User: The target is a pyridine nucleotide-disulphide oxidoreductase dimerisation domain-containing protein from Actinomycetes.

Target sequence: MNGGPQFTYISLDDGRIVTDQLIGTGARSTADRRAVPHTLFMTPPLSGVGLTEREACEQGHSVKIAAKPIAQIAAMPRARIVEETRGLMKFVIDAGTDQILGAALLSVDSQELINTVALAMRHGVTASELRDTIYTHPSSTEGFNEVLAAG

Starting minibinder: HHHHDEHLSRAERRAAREEALLRAMSRLLDRFIEQEREAMREGARSGDFPGAMREIRRLYDDFLDDVMDEVEKALNQ

Predicted starting complex, target first:
């Protein structure tokens, strides 16, 4: 491992962040461009995709927020096992269409969880559909059931 | 978001505090995301990505402390 955890995640994040900001991604479709996930590898990691709440409001969307602190999500067994329950999951949702406009996941495992959200967004999966999906138990992904029910 | 009824139930007061916590955490999160993006833009302009990452770590630590302060306030009410 080159340079330990700090160097490893800096290499991945710095490369992708710089490339995305300077050149733009090589997304294969318009939906792909809007659903490019990214991770800041801190402890806990912060992962995101799509629009922030402010960006969605600035673009004129009718915005609904679904959010919950990690410590209040009952189904976060890995967070409790590794003793990292700091953070929150936040989804930005178009209130009229129920489309997921974006997400910010400050959480253990968020670097993996954000990929599920990005794939869902790319294929037009609604917030209600993601909320109502059956996930393995125990898993960090089942936290989506609780967070998206809170909106 | 206060109810106007002076006879708020215990459950209604708890719900109001939980909503306030979520709004505070969400505001802090959005602010950090903006700060991170600006730090990365400055790193790109200067070519000093190690410096950008040091600033982002400082901002992240401050942000996480602020989030945990809000959580602790909410748990102690």
């Amino acid at each position: 491992m080159n340079g330990g955890p700090q160097f490893t995640y800096i290499s991945l994040d710095d490369g992708r962040i710089v490339t995305d900001q300077l050149i733009g991604t090589g997304a294969r479709s318009t939906a792909d461009r809007r659903a490019v996930p990214h991770t800041l590898f801190m402890t806990p990691p912060l992962s995101g995709v799509g629009l922030t709440e402010r960006e969605a409001c600035e673009q004129g969307h009718s915005v609904k927020i679904a959010a919950k602190p990690i410590a209040q999500i009952a189904a976060m067994p890995r967070a409790r096992i590794v003793e990292e329950t700091r953070g929150l999951m936040k989804f930005v949702i178009d209130a009229g269409t129920d489309q997921i406009l974006g997400a910010a996941l400050l959480s253990v495992d968020s670097q993996e969880l954000i990929n599920t959200v990005a794939l869902a967004m790319r294929h037009g999966v609604t917030a209600s559909e993601l909320r109502d999906t059956i996930y393995t138990h125990p898993s960090s992904t089942e936290g989506f059931n609780e967070v998206l029910a809170a909106g | 978001h206060h109810h106007h009824d002076e006879h708020l139930s215990r459950a209604e007061r708890r719900a109001a505090r939980e909503e306030a916590l979520l709004r505070a955490m969400s505001r802090l999160l959005d602010r950090f995301i903006e700060q991170e993006r600006e730090a990365m833009r400055e790193g790109a302009r200067s070519g000093d990505f190690p410096g950008a990452m040091r600033e982002i770590r400082r901002l992240y630590d401050d942000f996480l402390d602020d989030v945990m302060d809000e959580v602790e306030k909410a748990l102690n009410q």

Reply: All structures and effects of substitutions described here are computed predictions, not measurements.

User: The first step combines L8A, A15R, Y60F and M68W in the binder. What happens?

Reply: The set is disfavored by the calculation, so the starting sequence remains the working design. Positions 8 and 15 make no lasting target contact either way. On helix 2, F60 still lies against target M42 and L106 but lacks the hydroxyl that lets Y60 hydrogen-bond to the backbone of target T43 and P44. W68 also loses the contact M68 makes with target R86. Either loss could contribute.

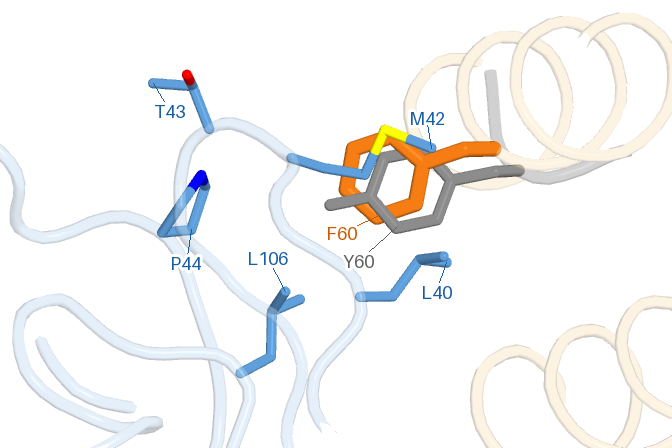
Y60F near target M42, T43, P44 and L106, with the old side chain in gray, the new in orange and target residues in blue. The close-ups each come from a single predicted structure, whose polar contacts are dashed; the text counts only contacts that most of the models share.

User: What about F49M, on helix 2?

Reply: Predicted affinity is essentially unchanged, and F49 stays. Neither side chain steadily engages the target, which probably explains the indifference.

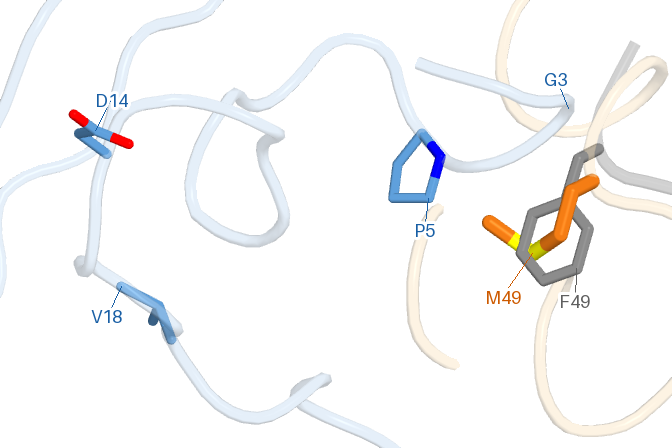
F49M with target P5, D14 and V18.

User: And M40R, on helix 1?

Reply: It outperforms in silico and enters the working design. M40 rests against target I17, whereas R40 only grazes target L40. These contacts do not explain the gain.

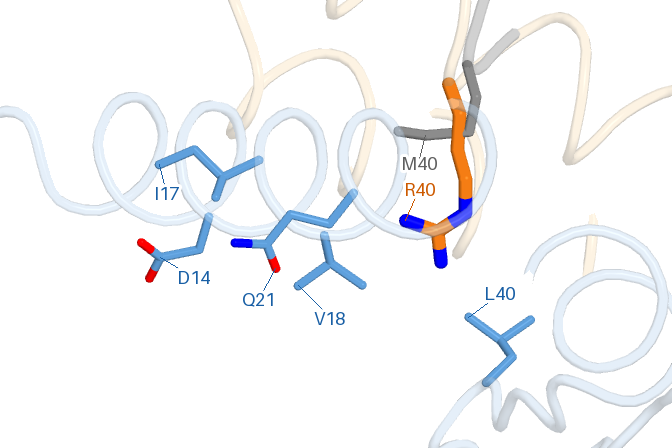
M40R with target D14, I17 and L40.

User: How does R37K fare, on the same helix?

Reply: The predicted effect is neutral, so R37 stays. Both residues form a salt bridge with target E55, suggesting that either positive side chain serves.

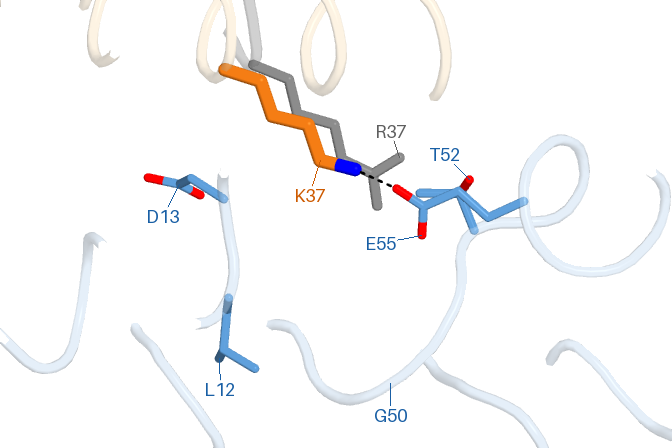
R37K with target T52 and E55.

User: What does S26N do, midway along helix 1?

Reply: Predicted affinity is lower, and serine is retained. Like S26, N26 touches target K90 and hydrogen-bonds to it, but binder L22 loses contact with target K68. The larger amide may nudge the helix out of its close fit.

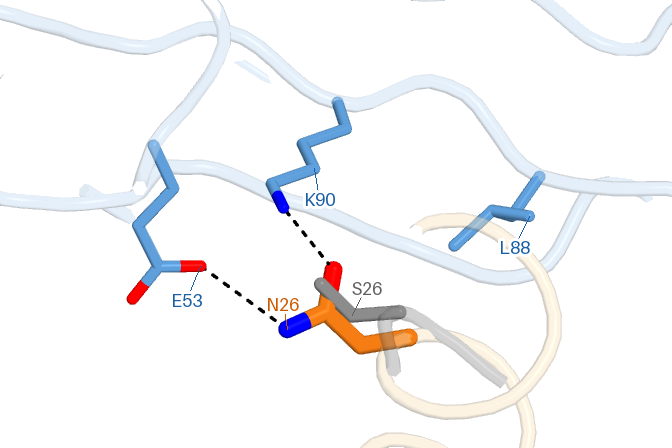
S26N with target E53, L88 and K90.

User: And S26A?

Reply: This is expected to be a much weaker binder, so S26 stays. Alanine still touches target K90 but cannot hydrogen-bond to it. Together with the asparagine result, this suggests the site needs a side chain that is both small and able to accept a hydrogen bond.

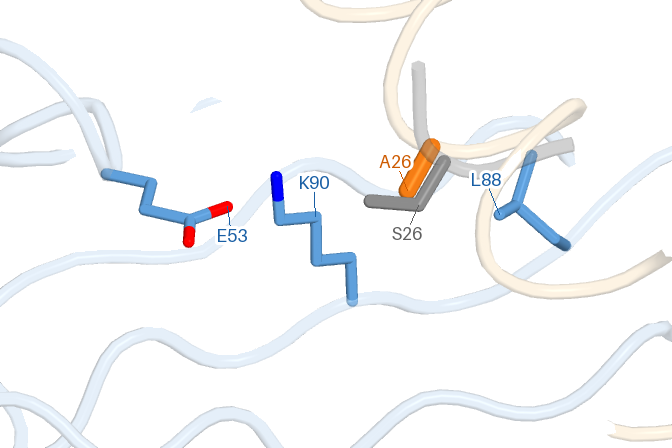
S26A with target E53, L88 and K90.

User: What about I56K, on helix 2?

Reply: The calculation strongly disfavors it, and I56 is kept. Isoleucine sits against target L40, while lysine gives up that contact and merely brushes target M42. A charged, flexible side chain is probably a poor match for this hydrophobic patch.

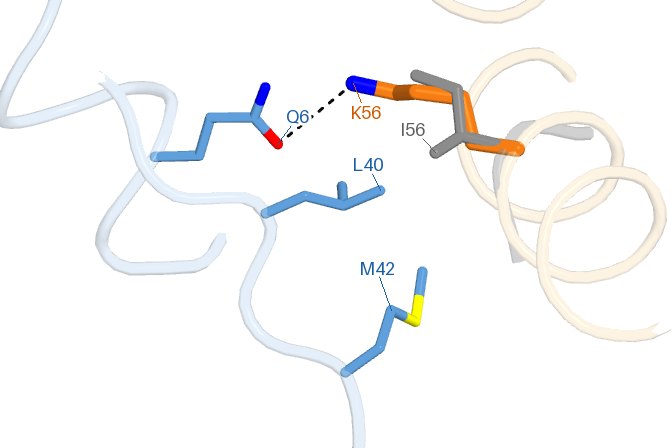
I56K with target L40 and M42.

User: How does D30E do, on helix 1?

Reply: It performs about the same in silico and is not adopted. D30 forms a salt bridge with target K90 while lying near the like-charged target E53. The longer E30 keeps both features, packs against E53 and hydrogen-bonds to the backbone of target E53 and R54. Binder L64 also meets target P44, yet these additions bring no clear predicted gain.

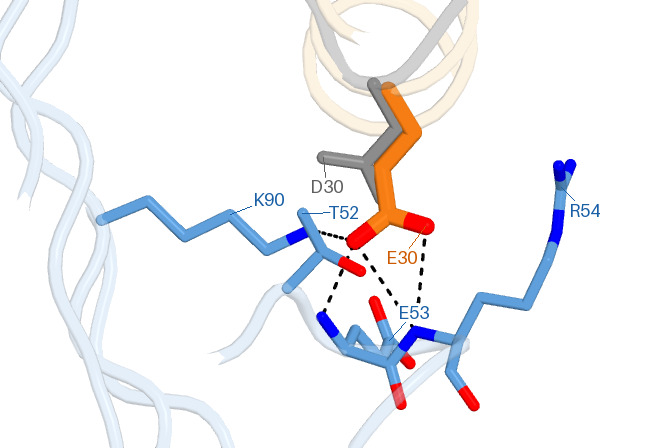
D30E with target E53, R54 and K90.

User: Suppose D30E, R31D and R37K come together?

Reply: The predicted effect is positive, and all three join the working design. R31 has no steady partner, but D31 forms a salt bridge with target R54. E30 again reaches the target backbone and now lies against target T52, as does binder I33. K37 keeps the bridge to target E55. Since D30E and R37K are each neutral alone, the charge reversal at 31 is a plausible contributor, though it may depend on the others.

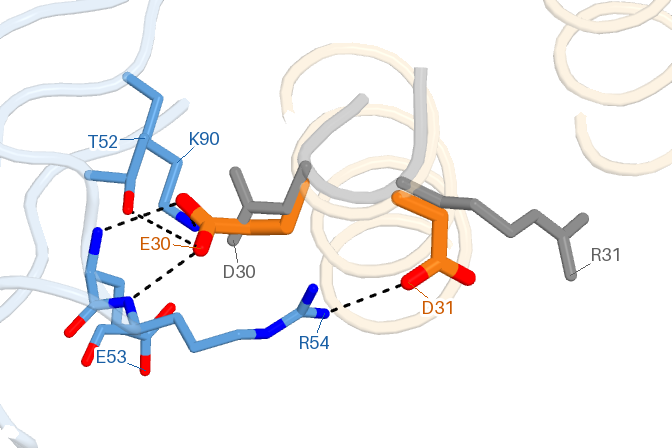
D30E and R31D with target T52, E53, R54 and K90.

User: Next come L22E, S26E, I33N and Y60F. What is the result?

Reply: Predicted affinity is far lower, and none is kept. The binder adopts a different pose. On helix 1, position 22 loses target A67, K68 and P69, position 26 loses target K90, and position 33 loses target T52. F60 lies against target M42 and L46, without tyrosine's backbone hydrogen bonds. Making hydrophobic contact residues polar may contribute, but no single substitution can be blamed.

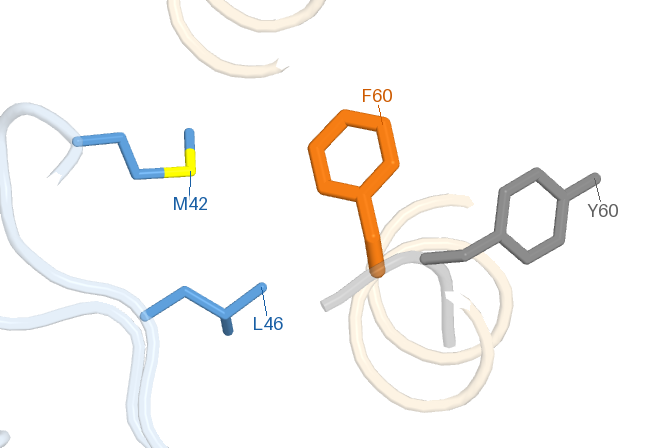
Y60F with target M42 and L46, the old binder superimposed on the new pose.

User: What about L64K, on helix 2?

Reply: It underperforms in silico, so L64 stays. Leucine rests against target P44. Lysine instead hydrogen-bonds to the backbone of target T43 and brings a positive charge close to target R86. Although binder M25 gains contact with target G87, repulsion and lost packing probably outweigh the additions.

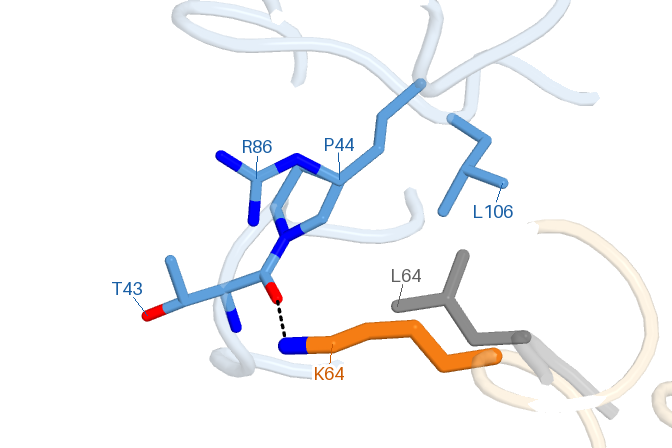
L64K with target T43, P44 and R86.

User: And E18D, D61R, L64M and M68E together?

Reply: This set is favored by the calculation and becomes the working design. M64 extends beyond target P44 to R86 and L106, while E68 keeps the contact with target R86 and adds a salt bridge. Position 18 only skims target Q72 either way, and 61 has no steady partner. Binder M25 gains target G87, while binder L29 loses target A104. Better packing and charge pairing around R86 plausibly explain the gain, though neither is isolated.

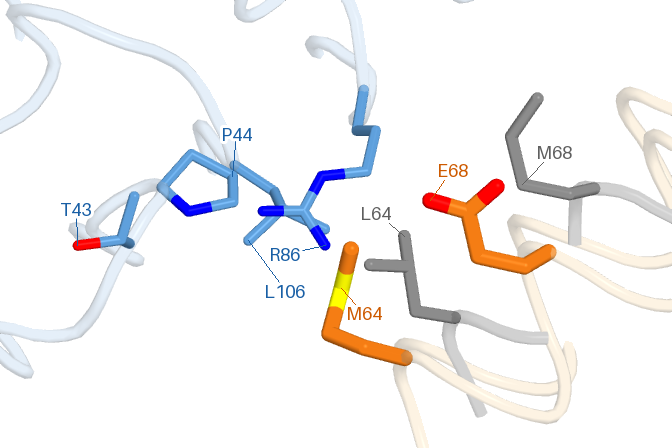
L64M and M68E with target P44, R86 and L106.

User: What do D18F, L22F, I33F and E34M do to helix 1?

Reply: The predicted effect is strongly negative, and the set is dropped. F18 settles against target Q72, and F33 adds target L46 and A104 to its T52 contact. However, F22 keeps only target A67, losing K68 and P69, and M34 touches target R54 without the salt bridge E34 makes. Binder E30 loses its own bridge to R54, and binder L29 trades target L88 for A104. Added hydrophobic bulk seemingly cannot replace the lost fit and charge pairing.

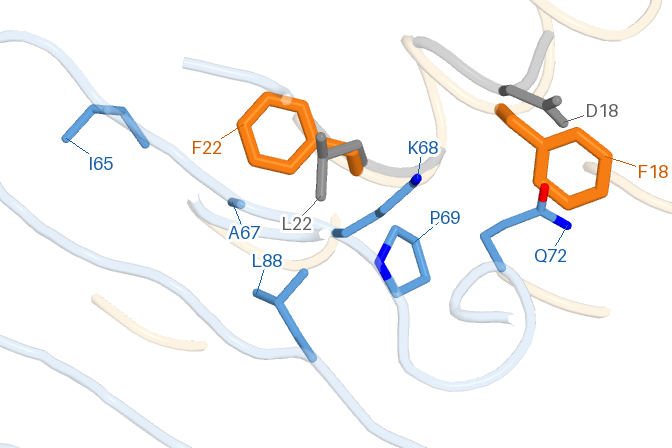
L22F and D18F with target A67, K68, P69 and Q72.

User: How about E30K alone?

Reply: It underperforms by a wide margin in silico, so E30 remains. Glutamate bridges to target R54 and K90 and hydrogen-bonds to the backbone of target E53 and R54, whereas lysine holds no steady contact. Binder L22, S26 and D31 also lose their links to target K68, K90 and R54, respectively. A positive charge between R54 and K90 probably unsettles this whole stretch of helix.

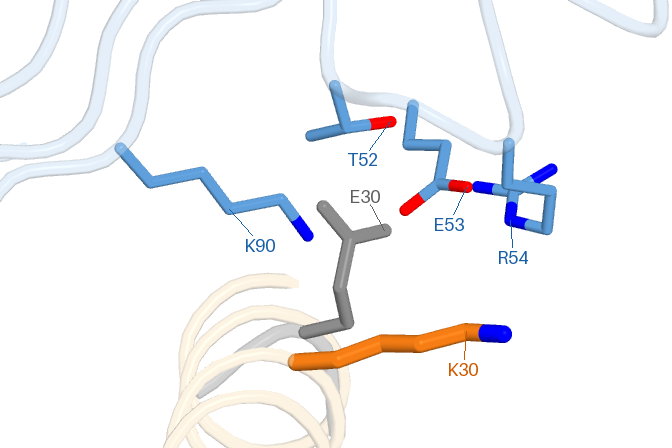
E30K with target E53, R54 and K90.

User: What happens with D31R, K37R, M53R and M64F?

Reply: A much weaker binder is expected, and the working design stands. R31 loses the salt bridge to target R54, as does binder E30. R37 still pairs with target E55, R53 gives up a faint contact with target L40, and F64 touches the same target residues as M64. Binder Y60 gains packing against target T43, but binder M25 and I33 lose target G87 and T52. Disrupted pairing with R54 is one plausible cause among several.

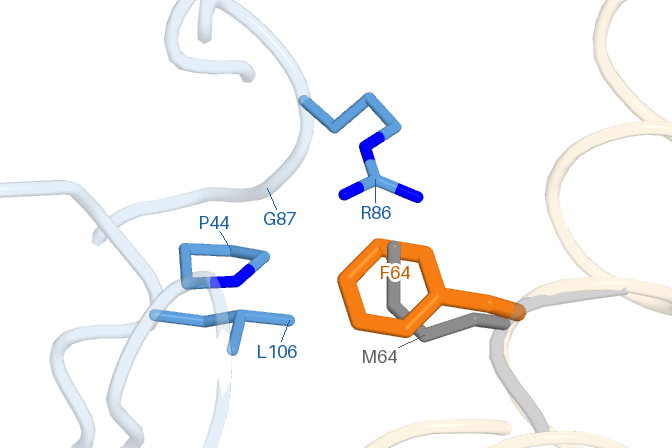
M64F with target P44, R86 and L106.

User: And F32V, F63Y and M64F?

Reply: Predicted affinity is much lower, so none is carried forward. On helix 1, F32 covers target L40 and L46, contacts the shorter valine loses. Y63 still meets target L106, F64 keeps methionine's partners, and binder Y60 gains target L46. Binder L22, L29 and E30 lose their links to target K68, L88 and R54, respectively. A gap at 32 could loosen the interface, but the other substitutions may share responsibility.

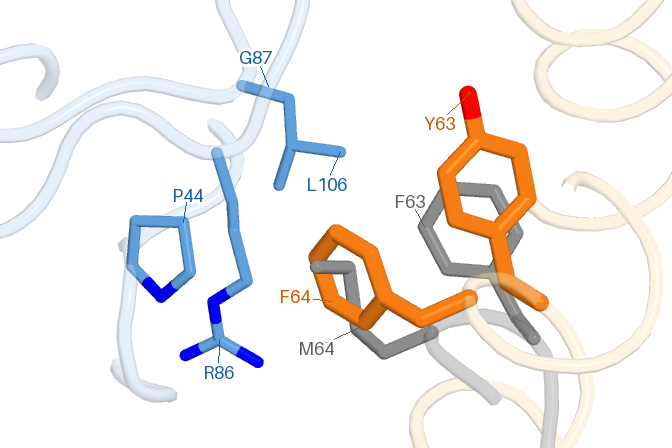
M64F and F63Y with target P44, R86 and L106.

User: Which design is best overall, and what does this target want from a binder?

Reply: The best is the working design carrying E18D, D30E, R31D, R37K, M40R, D61R, L64M and M68E. It is expected to be a far stronger binder than the starting sequence, and its interface is confidently predicted.

Final sequence: HHHHDEHLSRAERRAARDEALLRAMSRLLEDFIEQEKEARREGARSGDFPGAMREIRRLYRDFMDDVEDEVEKALNQ

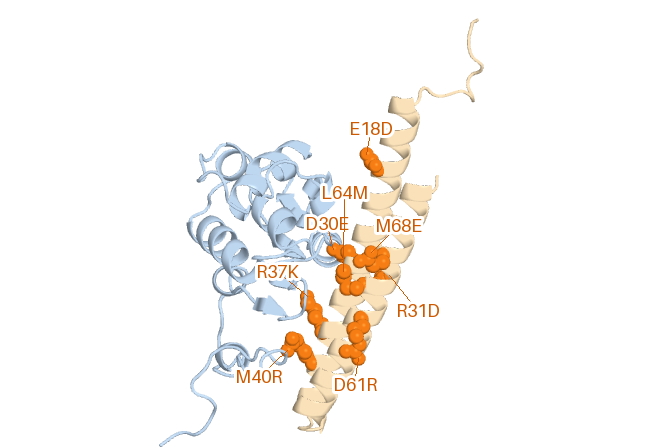
The final complex, with the target in pale blue, the binder in pale orange and side chains that differ from the start as orange spheres.

The predictions favor hydrophobic side chains on both helices. Binder L22, M25 and L29 cover target A67 to P69, L88 and L46, while binder F32 and I56 meet target L40, and binder F63 and M64 meet target L106. Tyrosine at binder position 60 combines packing with hydrogen bonds to the backbone of target T43 and P44, though its hydroxyl is never tested alone.

Around this core, they favor a small hydrogen-bonding serine at binder position 26 for target K90, and acids at 30, 31 and 34 for target R54, with 30 also reaching K90. Either lysine or arginine at 37 suits target E55, and the best design pairs glutamate at 68 with target R86. Arginine at 40 is favored for reasons the contacts leave unclear.

The clearest substitutions to avoid are lysine at 30, 56 or 64 and alanine or asparagine at 26. On the weaker evidence of combined substitutions, the predictions also discourage replacing L22, shrinking F32, removing the acids facing target R54 or placing phenylalanine at 60 or 64.